# Side-chain substitutions in a nanobody against a Streptomyces protein

Target sequence: MLPAAVRRRVLRRACVAAGSPPGSLFARHIEEVDRLVTDWHGQGTINLPGRVEVRRRCGNLVIRRRDEADAEH

Starting nanobody sequence: QVQLVESGGGLVQPGGRLRLSCAASGFTSGIIIMQWYRQSPGTERELVAAILVSTGISDYGDSVKGRFTISRDNAKTTVYLEMNSLKPEDTATYYCSAIAGGTTYWGRGTQVTVSS

Computed backbone of the complex, before any changes:
């Protein structure tokens, strides 16, 4: 088992909770999110299936679905 | 100065329980993930539990799932590992780890020994 497997499952579950379809969310997506967390150097927003975006903001990790109904986009 | 301080380790009989604490201080960046690792002599460090601090979403290594629970306080600066139904194979040094600002920080560890 890879040392990061548990952390990656946490991140995967967080992405699914934000709206990313589990059947479309693959290891490569979670590896990219994991690098955004563990190896931050100014990377841009990661776009995941289900219109879910992952980004770093003010040192925090933000996982949210981009809703078309937001008052401003 | 960034610090992670583990406490709550000790000697316990099989089937017993312990609660580990990890107090985080000195962090200027938000802590994203807190983790518990463990290591027995002659083995590689094993990631036992992790929690996404902002949401509380957590997961566990297969060997401890159902017996261990990771949680956090309301201030999100302390995490806990509640260990139930302890087995001799849970004997290890338990390390707290935090990921903040793209850096992984480690505590000094606390010993858990499960023996008759």
């Amino acid at each position: 088992m890879l040392p990061a497997a548990v952390r990656r499952r946490v991140l995967r579950r967080a992405c699914v909770a934000a709206g990313s379809p589990p059947g479309s969310l693959f290891a490569r997506h979670i590896e990219e999110v994991d690098r955004l967390v563990t190896d931050w150097h100014g990377q841009g927003t990661i776009n995941l299936p289900g219109r879910v975006e992952v980004r770093r903001r003010c040192g925090n990790l933000v996982i949210r679905r981009r809703d078309e109904a937001d008052a401003e986009h | 100065q960034v610090q992670l301080v583990e406490s709550g380790g000790g000697l316990v009989q099989p089937g017993g329980r312990l609660r580990l604490s990890c107090a985080a201080s000195g962090f200027t960046s938000g802590i994203i993930i807190m983790q518990w690792y463990r290591q027995s002599p002659g083995t590689e460090r094993e990631l036992v539990a992790a929690i996404l601090v902002s949401t509380g979403i957590s997961d566990y290594g297969d060997s401890v799932k159902g017996r261990f629970t990771i949680s956090r306080d309301n201030a999100k600066t302390t995490v806990y590992l509640e260990m139930n139904s302890l087995k001799p194979e849970d004997t290890a040094t338990y390390y707290c780890s935090a990921i903040a600002g793209g850096t992984t920080y480690w505590g000094r560890g606390t010993q858990v020994t499960v023996s008759s």

The target is a Streptomyces tRNA(Ile)-lysidine synthase substrate-binding domain-containing protein, possibly just one domain of it. The site includes its N-terminal residues, a helical stretch from V6 to A14, helical V37, and the strands and loop from R56 to I63. Both chains are numbered sequentially, with no antibody scheme. All structures and binding changes here are computed, and none is measured.

At the start, the binder's I32 rests on target V37, R56 and L61, its I33 on R7 and L11, and its I57 on R13 and A14. Binder Q35 hydrogen-bonds to target R7, and binder D59 forms a salt bridge with R9.

## D59E and G101Q

Would D59E with G101Q help or hurt the interaction? The pair is predicted to hurt it badly. Binder D59, in CDR2, pairs with target R9, while G101, in CDR3, only grazes target W40 and R56. The variant has no reliable modelled pose. Glutamate keeps the charge but may reach too far, or glutamine may crowd the loop.

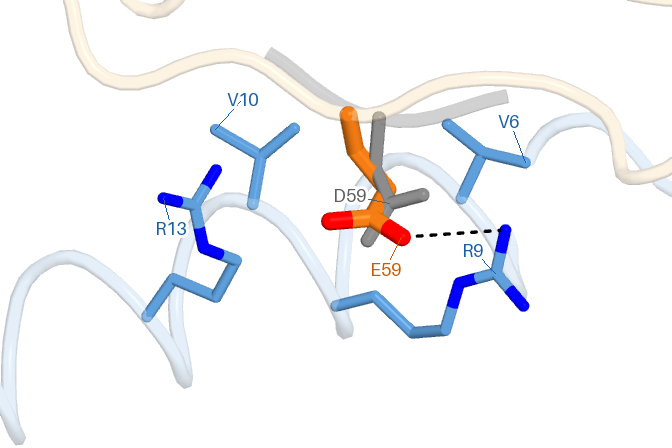
D59E near target V6, R9, V10 and R13, with the old side chain gray, the new one orange and target residues blue. Only one of the repeated predictions is pictured each time, with dashes for its possible hydrogen bonds; the description keeps to bonds found in a majority of the models.

## D59W

Is D59W worth synthesizing for tighter binding? No, it is predicted to bind far worse, and no convincing complex emerges. Tryptophan removes the negative charge facing target R9 and adds a bulky ring, either of which could explain the loss.

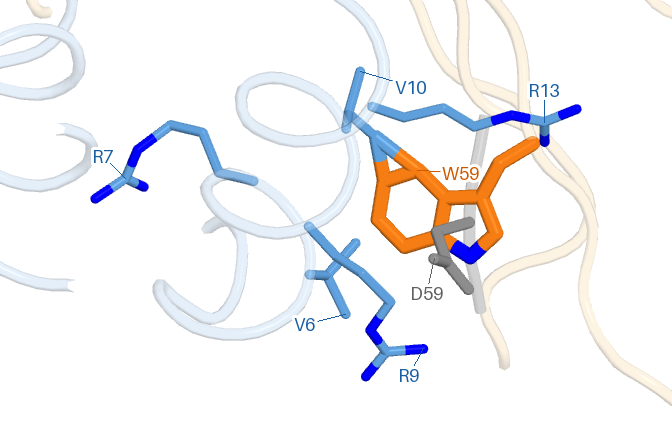
D59W beside target V6, R7, R9, V10 and R13.

## G30Q and D59W

Would G30Q with D59W bind better or worse than the starting design? Far worse, by prediction, again without a dependable pose. Binder G30, in CDR1, lies at the fringe of target G59 and N60. Since D59W does this much damage alone, we learn only that G30Q does not rescue it.

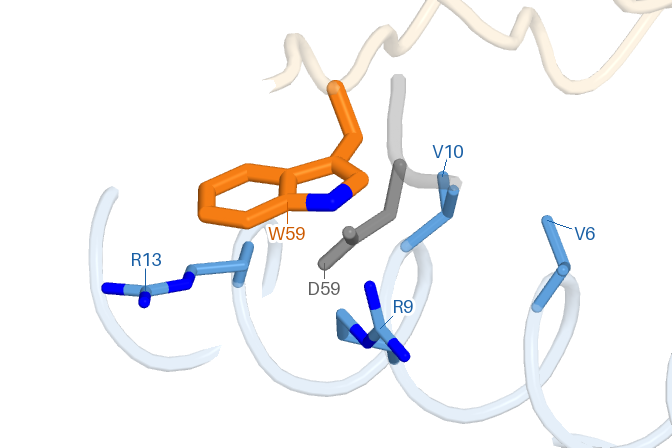
D59W with target V6, R9, V10 and R13.

## I99R

Is the interaction likely to be reinforced by I99R? No, it is expected to be severely undermined. Binder I99, in CDR3, lies against target R7, V37 and T38, and with arginine there the complex cannot be modelled with confidence. A long cation probably suits neither the greasy V37 nor the positive R7.

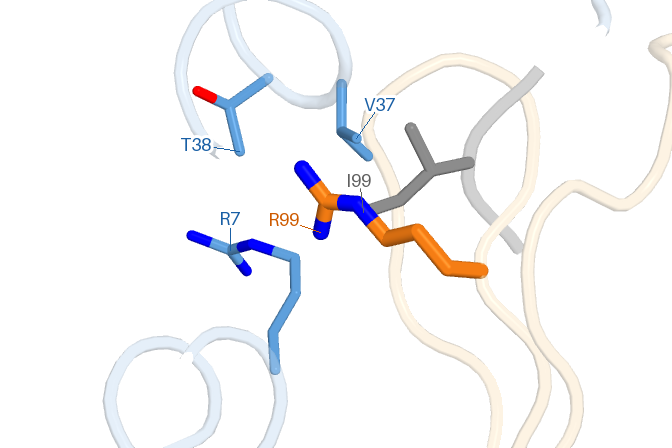
I99R near target R7, V37 and T38.

## M34F and S58A

How would M34F with S58A change the interaction? Predicted binding stays about the same. Position 34, in CDR1, makes no lasting target contact with either side chain. Position 58, in CDR2, hydrogen-bonds to target R13 through its backbone, which alanine does too. Binder D59 adds a salt bridge to R13 without evident benefit, and neither substitution is kept.

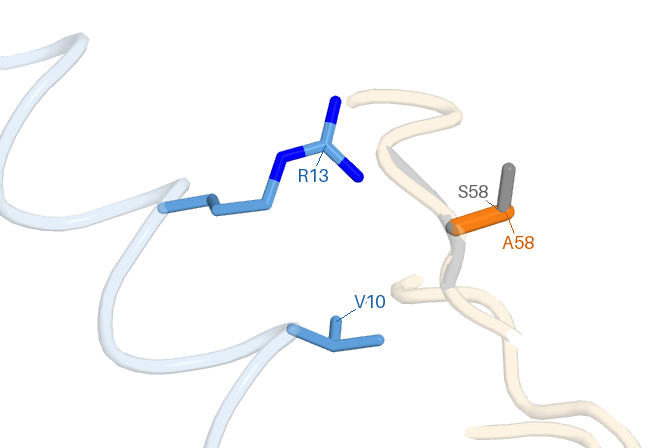
S58A beside target V10 and R13.

## L52I

Would L52I help or hurt? It is predicted to hurt greatly, leaving no trustworthy pose. Binder L52, in CDR2, only brushes target V10, A14 and L61, so its contacts hardly explain this. Isoleucine branches closer to the backbone and might disturb the loop's shape.

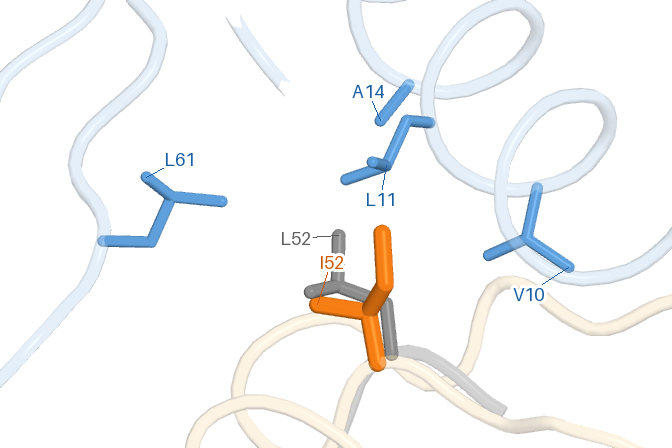
L52I among target V10, L11, A14 and L61.

## I33Y

Is I33Y worth synthesizing for tighter binding? Yes, it is predicted to bind better. In CDR1, isoleucine reaches target R7 and L11. Tyrosine keeps those, extends to L2, V10 and V37, and hydrogen-bonds to the backbone of R7.

The nanobody also shifts, bringing its Q35, L47 and A50 onto target L2. It gives up the Q35 hydrogen bond to R7, the Y60 backbone bond to R9 and the packing of D59 on R9. Broader hydrophobic coverage seems to outweigh these losses. I33Y is carried forward as the best design so far.

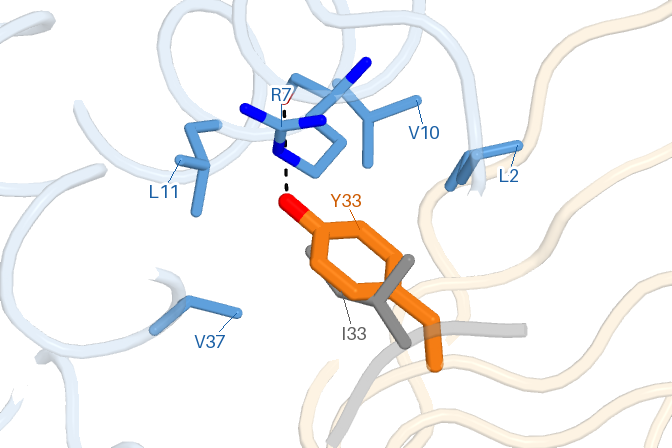
I33Y among target L2, R7, V10, L11 and V37.

## Y33L and S58R

Would Y33L with S58R bind better or worse than the best design so far? Much worse, according to the prediction. Of the tyrosine's partners, leucine retains only target R7. The pose moves, and binder Q35, L47 and A50 leave L2, a loss that new contacts with R9, V37 and N60 apparently cannot offset. Binder R58 keeps the backbone bond to R13. Removing the ring is a plausible cause, though the added positive charge may contribute.

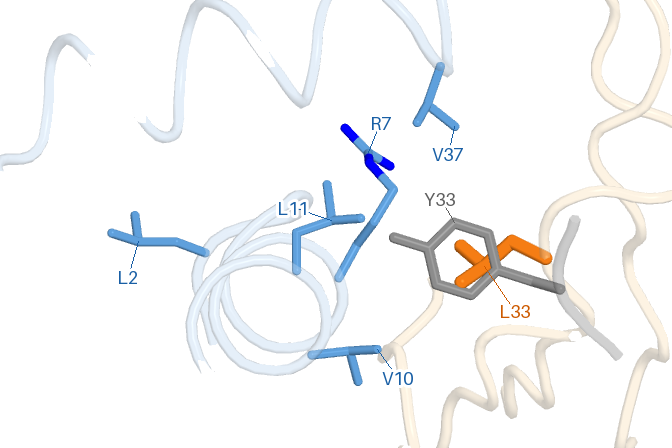
Y33L with target L2, R7, V10, L11 and V37.

## G30L and D59T

Is the interaction likely to be reinforced by G30L with D59T? No, it is predicted to be heavily undermined. Binder L30 now lies against target C58 and N60, and T59 touches V10 and hydrogen-bonds to R9. However, the aspartate's salt bridges to R9 and R13 are gone. A neutral hydrogen bond may be a poor replacement, although G30L could share the blame.

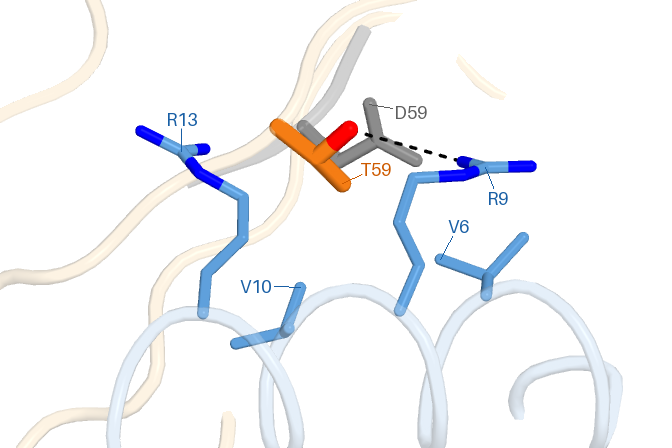
D59T near target V6, R9, V10 and R13.

## I31Y and T104A

How would I31Y with T104A change the interaction? It would weaken predicted binding sharply. In CDR1, Y31 merely skims target G59, as I31 skimmed N60. In CDR3, alanine loses the threonine's contact with target M1. Binder I32 and I99 gain some packing, but Y33 loses L2 and V37, and Q35 loses L2. Changes at the rim may thus loosen the center.

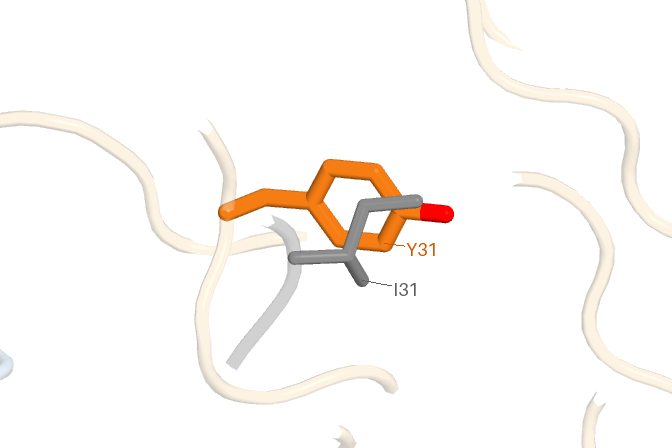
I31Y, with no target residue close enough to be drawn.

## I32L and Y33I

Would I32L with Y33I help or hurt? The prediction is that they hurt severely, with no credible pose. Binder I32 rests on target V37, and Y33 spans the patch from L2 to V37. Restoring I33 makes this simply the starting design plus I32L. Because the starting design does have a defined pose, leucine appears to be a poor fit at 32.

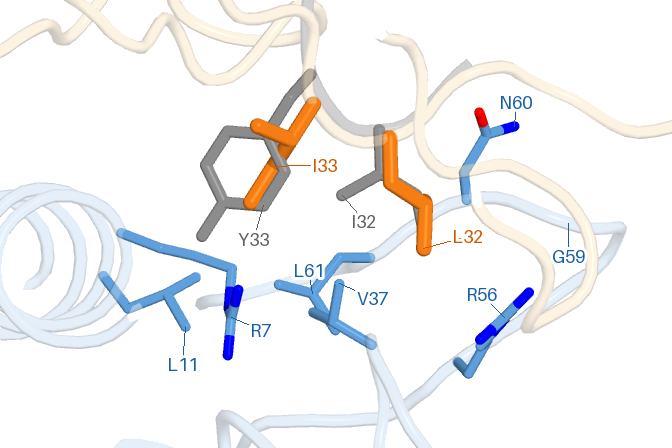
I32L and Y33I near target R7, L11, V37, R56 and L61.

## L52W and I57N

Is L52W with I57N worth synthesizing for tighter binding? No, far weaker binding is expected, and the pose becomes uncertain. In the best design so far, these CDR2 residues cover the target helix, L52 on V10 and L11, and I57 on V10, R13 and A14. Tryptophan may be too large, and asparagine too polar, for that surface. Their effects cannot be separated.

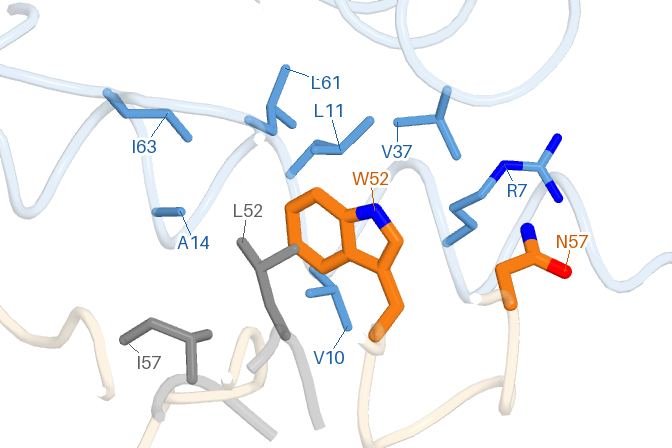
L52W and I57N near target R7, V10, L11, A14 and L61.

## G30Q and I32Q

Would G30Q with I32Q bind better or worse than the best design so far? Far worse, as modelled. Yet binder Q30 settles against target G59, Q32 still reaches V37, and W106 gains M1, so the contacts do not explain the drop. A polar amide may be costly against valine, or CDR1 may need its flexible glycine.

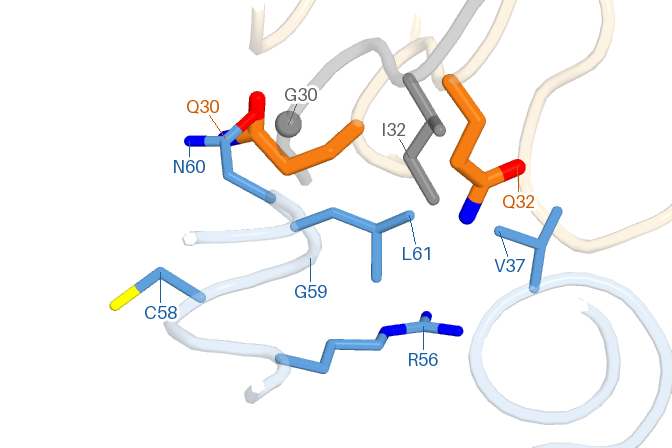
I32Q and G30Q near target V37, R56, C58, G59, N60 and L61.

## Y33F and I99L

Is the interaction likely to be reinforced by Y33F with I99L? Yes, the prediction is that it is reinforced. Phenylalanine keeps the ring on target L2, R7, V10 and L11, but loses V37 and the hydrogen bond to R7. Binder position 99 moves from L2 to V37, and framework Y37 gains a hydrogen bond to the backbone of target L2.

The hydroxyl therefore looks dispensable, with L99 perhaps covering what the tyrosine leaves. Neither substitution can be credited alone, and both are carried into the new best design so far.

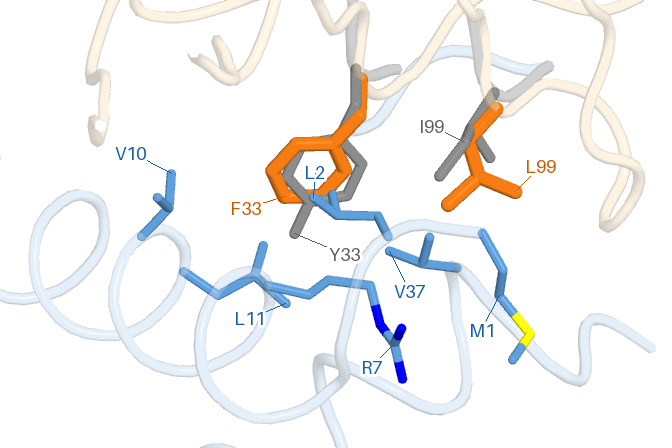
Y33F and I99L among target M1, L2, R7, V10, L11 and V37.

## G30L and S58G

How would G30L with S58G change the interaction? It is predicted to weaken it. Binder L30 meets target N60, G58 preserves the backbone bond to R13, and D59 gains packing on R9 and a salt bridge to R13. Meanwhile, binder I32 loses R56 and L99 loses V37. Those losses may matter more, or glycine may leave CDR2 too flexible.

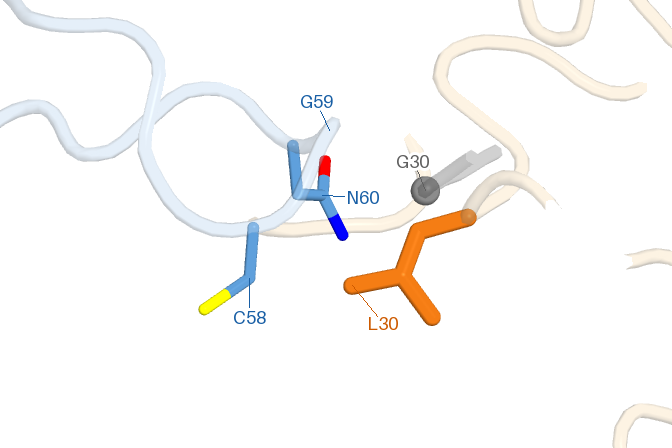
G30L beside target C58, G59 and N60.

## G102W

Would G102W help or hurt? It is expected to hurt. Binder G102, in CDR3, scarcely reaches target V37. Tryptophan lies against target W40, and the backbone of binder G101 gains a hydrogen bond to R56, but I32 comes away from L61. The new contacts at the edge seem not to repay that loss or the loss of glycine's flexibility.

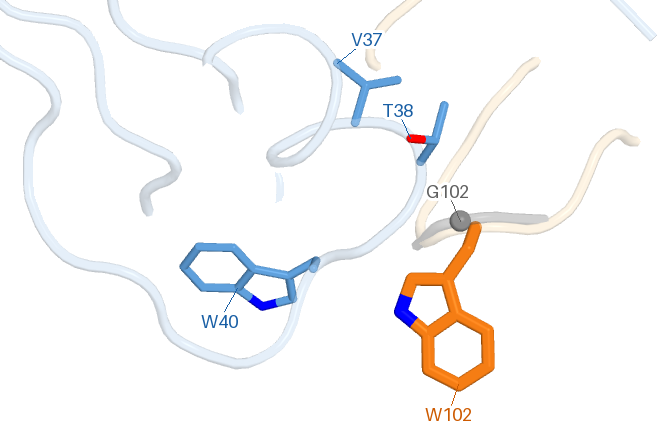
G102W near target V37, T38 and W40.

## F33L

Is F33L worth synthesizing for tighter binding? No, predicted binding falls steeply, and no reliable pose remains. This substitution isolates the ring that covers target L2, R7, V10 and L11. Leucine is also hydrophobic, so the ring's size and flat shape are probably what count.

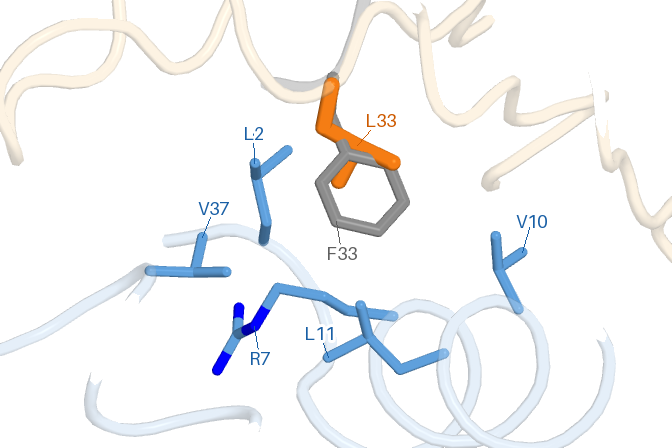
F33L with target L2, R7, V10, L11 and V37.

## I32L and F33I

Would I32L with F33I bind better or worse than the best design so far? Far worse is the prediction, with no well-defined complex. The pair alters the binder's packing on target V37, R56 and L61 and removes the ring from the helix. It agrees with the earlier results at both positions without apportioning the loss.

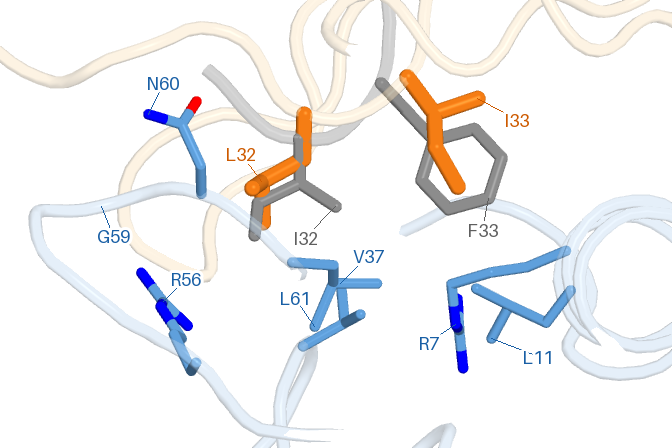
I32L and F33I near target R7, L11, V37, R56 and L61.

## What this target wants from a binder

The best design overall carries I33F and I99L. It is predicted to bind better than the starting nanobody, with a confidently modelled interface.

Final sequence: QVQLVESGGGLVQPGGRLRLSCAASGFTSGIIFMQWYRQSPGTERELVAAILVSTGISDYGDSVKGRFTISRDNAKTTVYLEMNSLKPEDTATYYCSALAGGTTYWGRGTQVTVSS

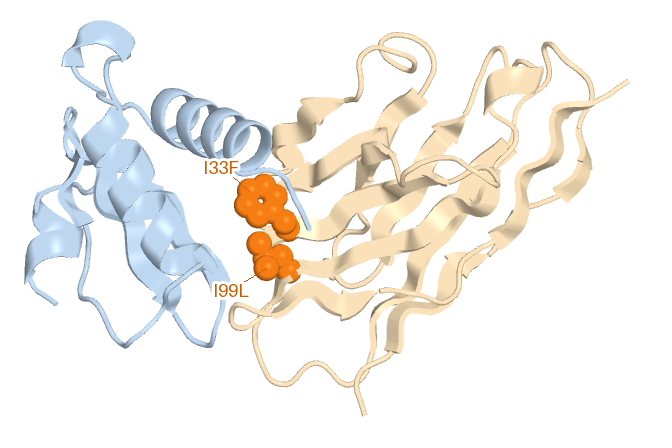
The whole final complex, with the target pale blue, the binder pale orange and side chains that differ from the start as orange spheres.

Above all, the predictions favor an aromatic ring at binder position 33, covering target L2, R7, V10 and L11. Around it they favor medium-sized hydrophobic side chains: isoleucine at 32 against target V37, R56 and L61, leucine at 99 against V37, and L52 and I57 along the helix. Binder Q35, L47 and A50 surround target L2.

On the polar side, the predictions favor keeping aspartate at binder position 59, opposite target R9. Binder position 58 bonds to R13 through its backbone with every side chain tried. Binder Y37 hydrogen-bonds to the backbone of target M1 and L2, and S54 to that of L61.

The predictions argue against arginine at 99, tryptophan at 59 or 102, and leucine at 33. Even swapping leucine and isoleucine at 32 or 52 appears costly. Every variant that replaces binder G30 also fares worse, though always alongside another substitution. Extra contacts at the rim bring no predicted gain when the central hydrophobic packing suffers.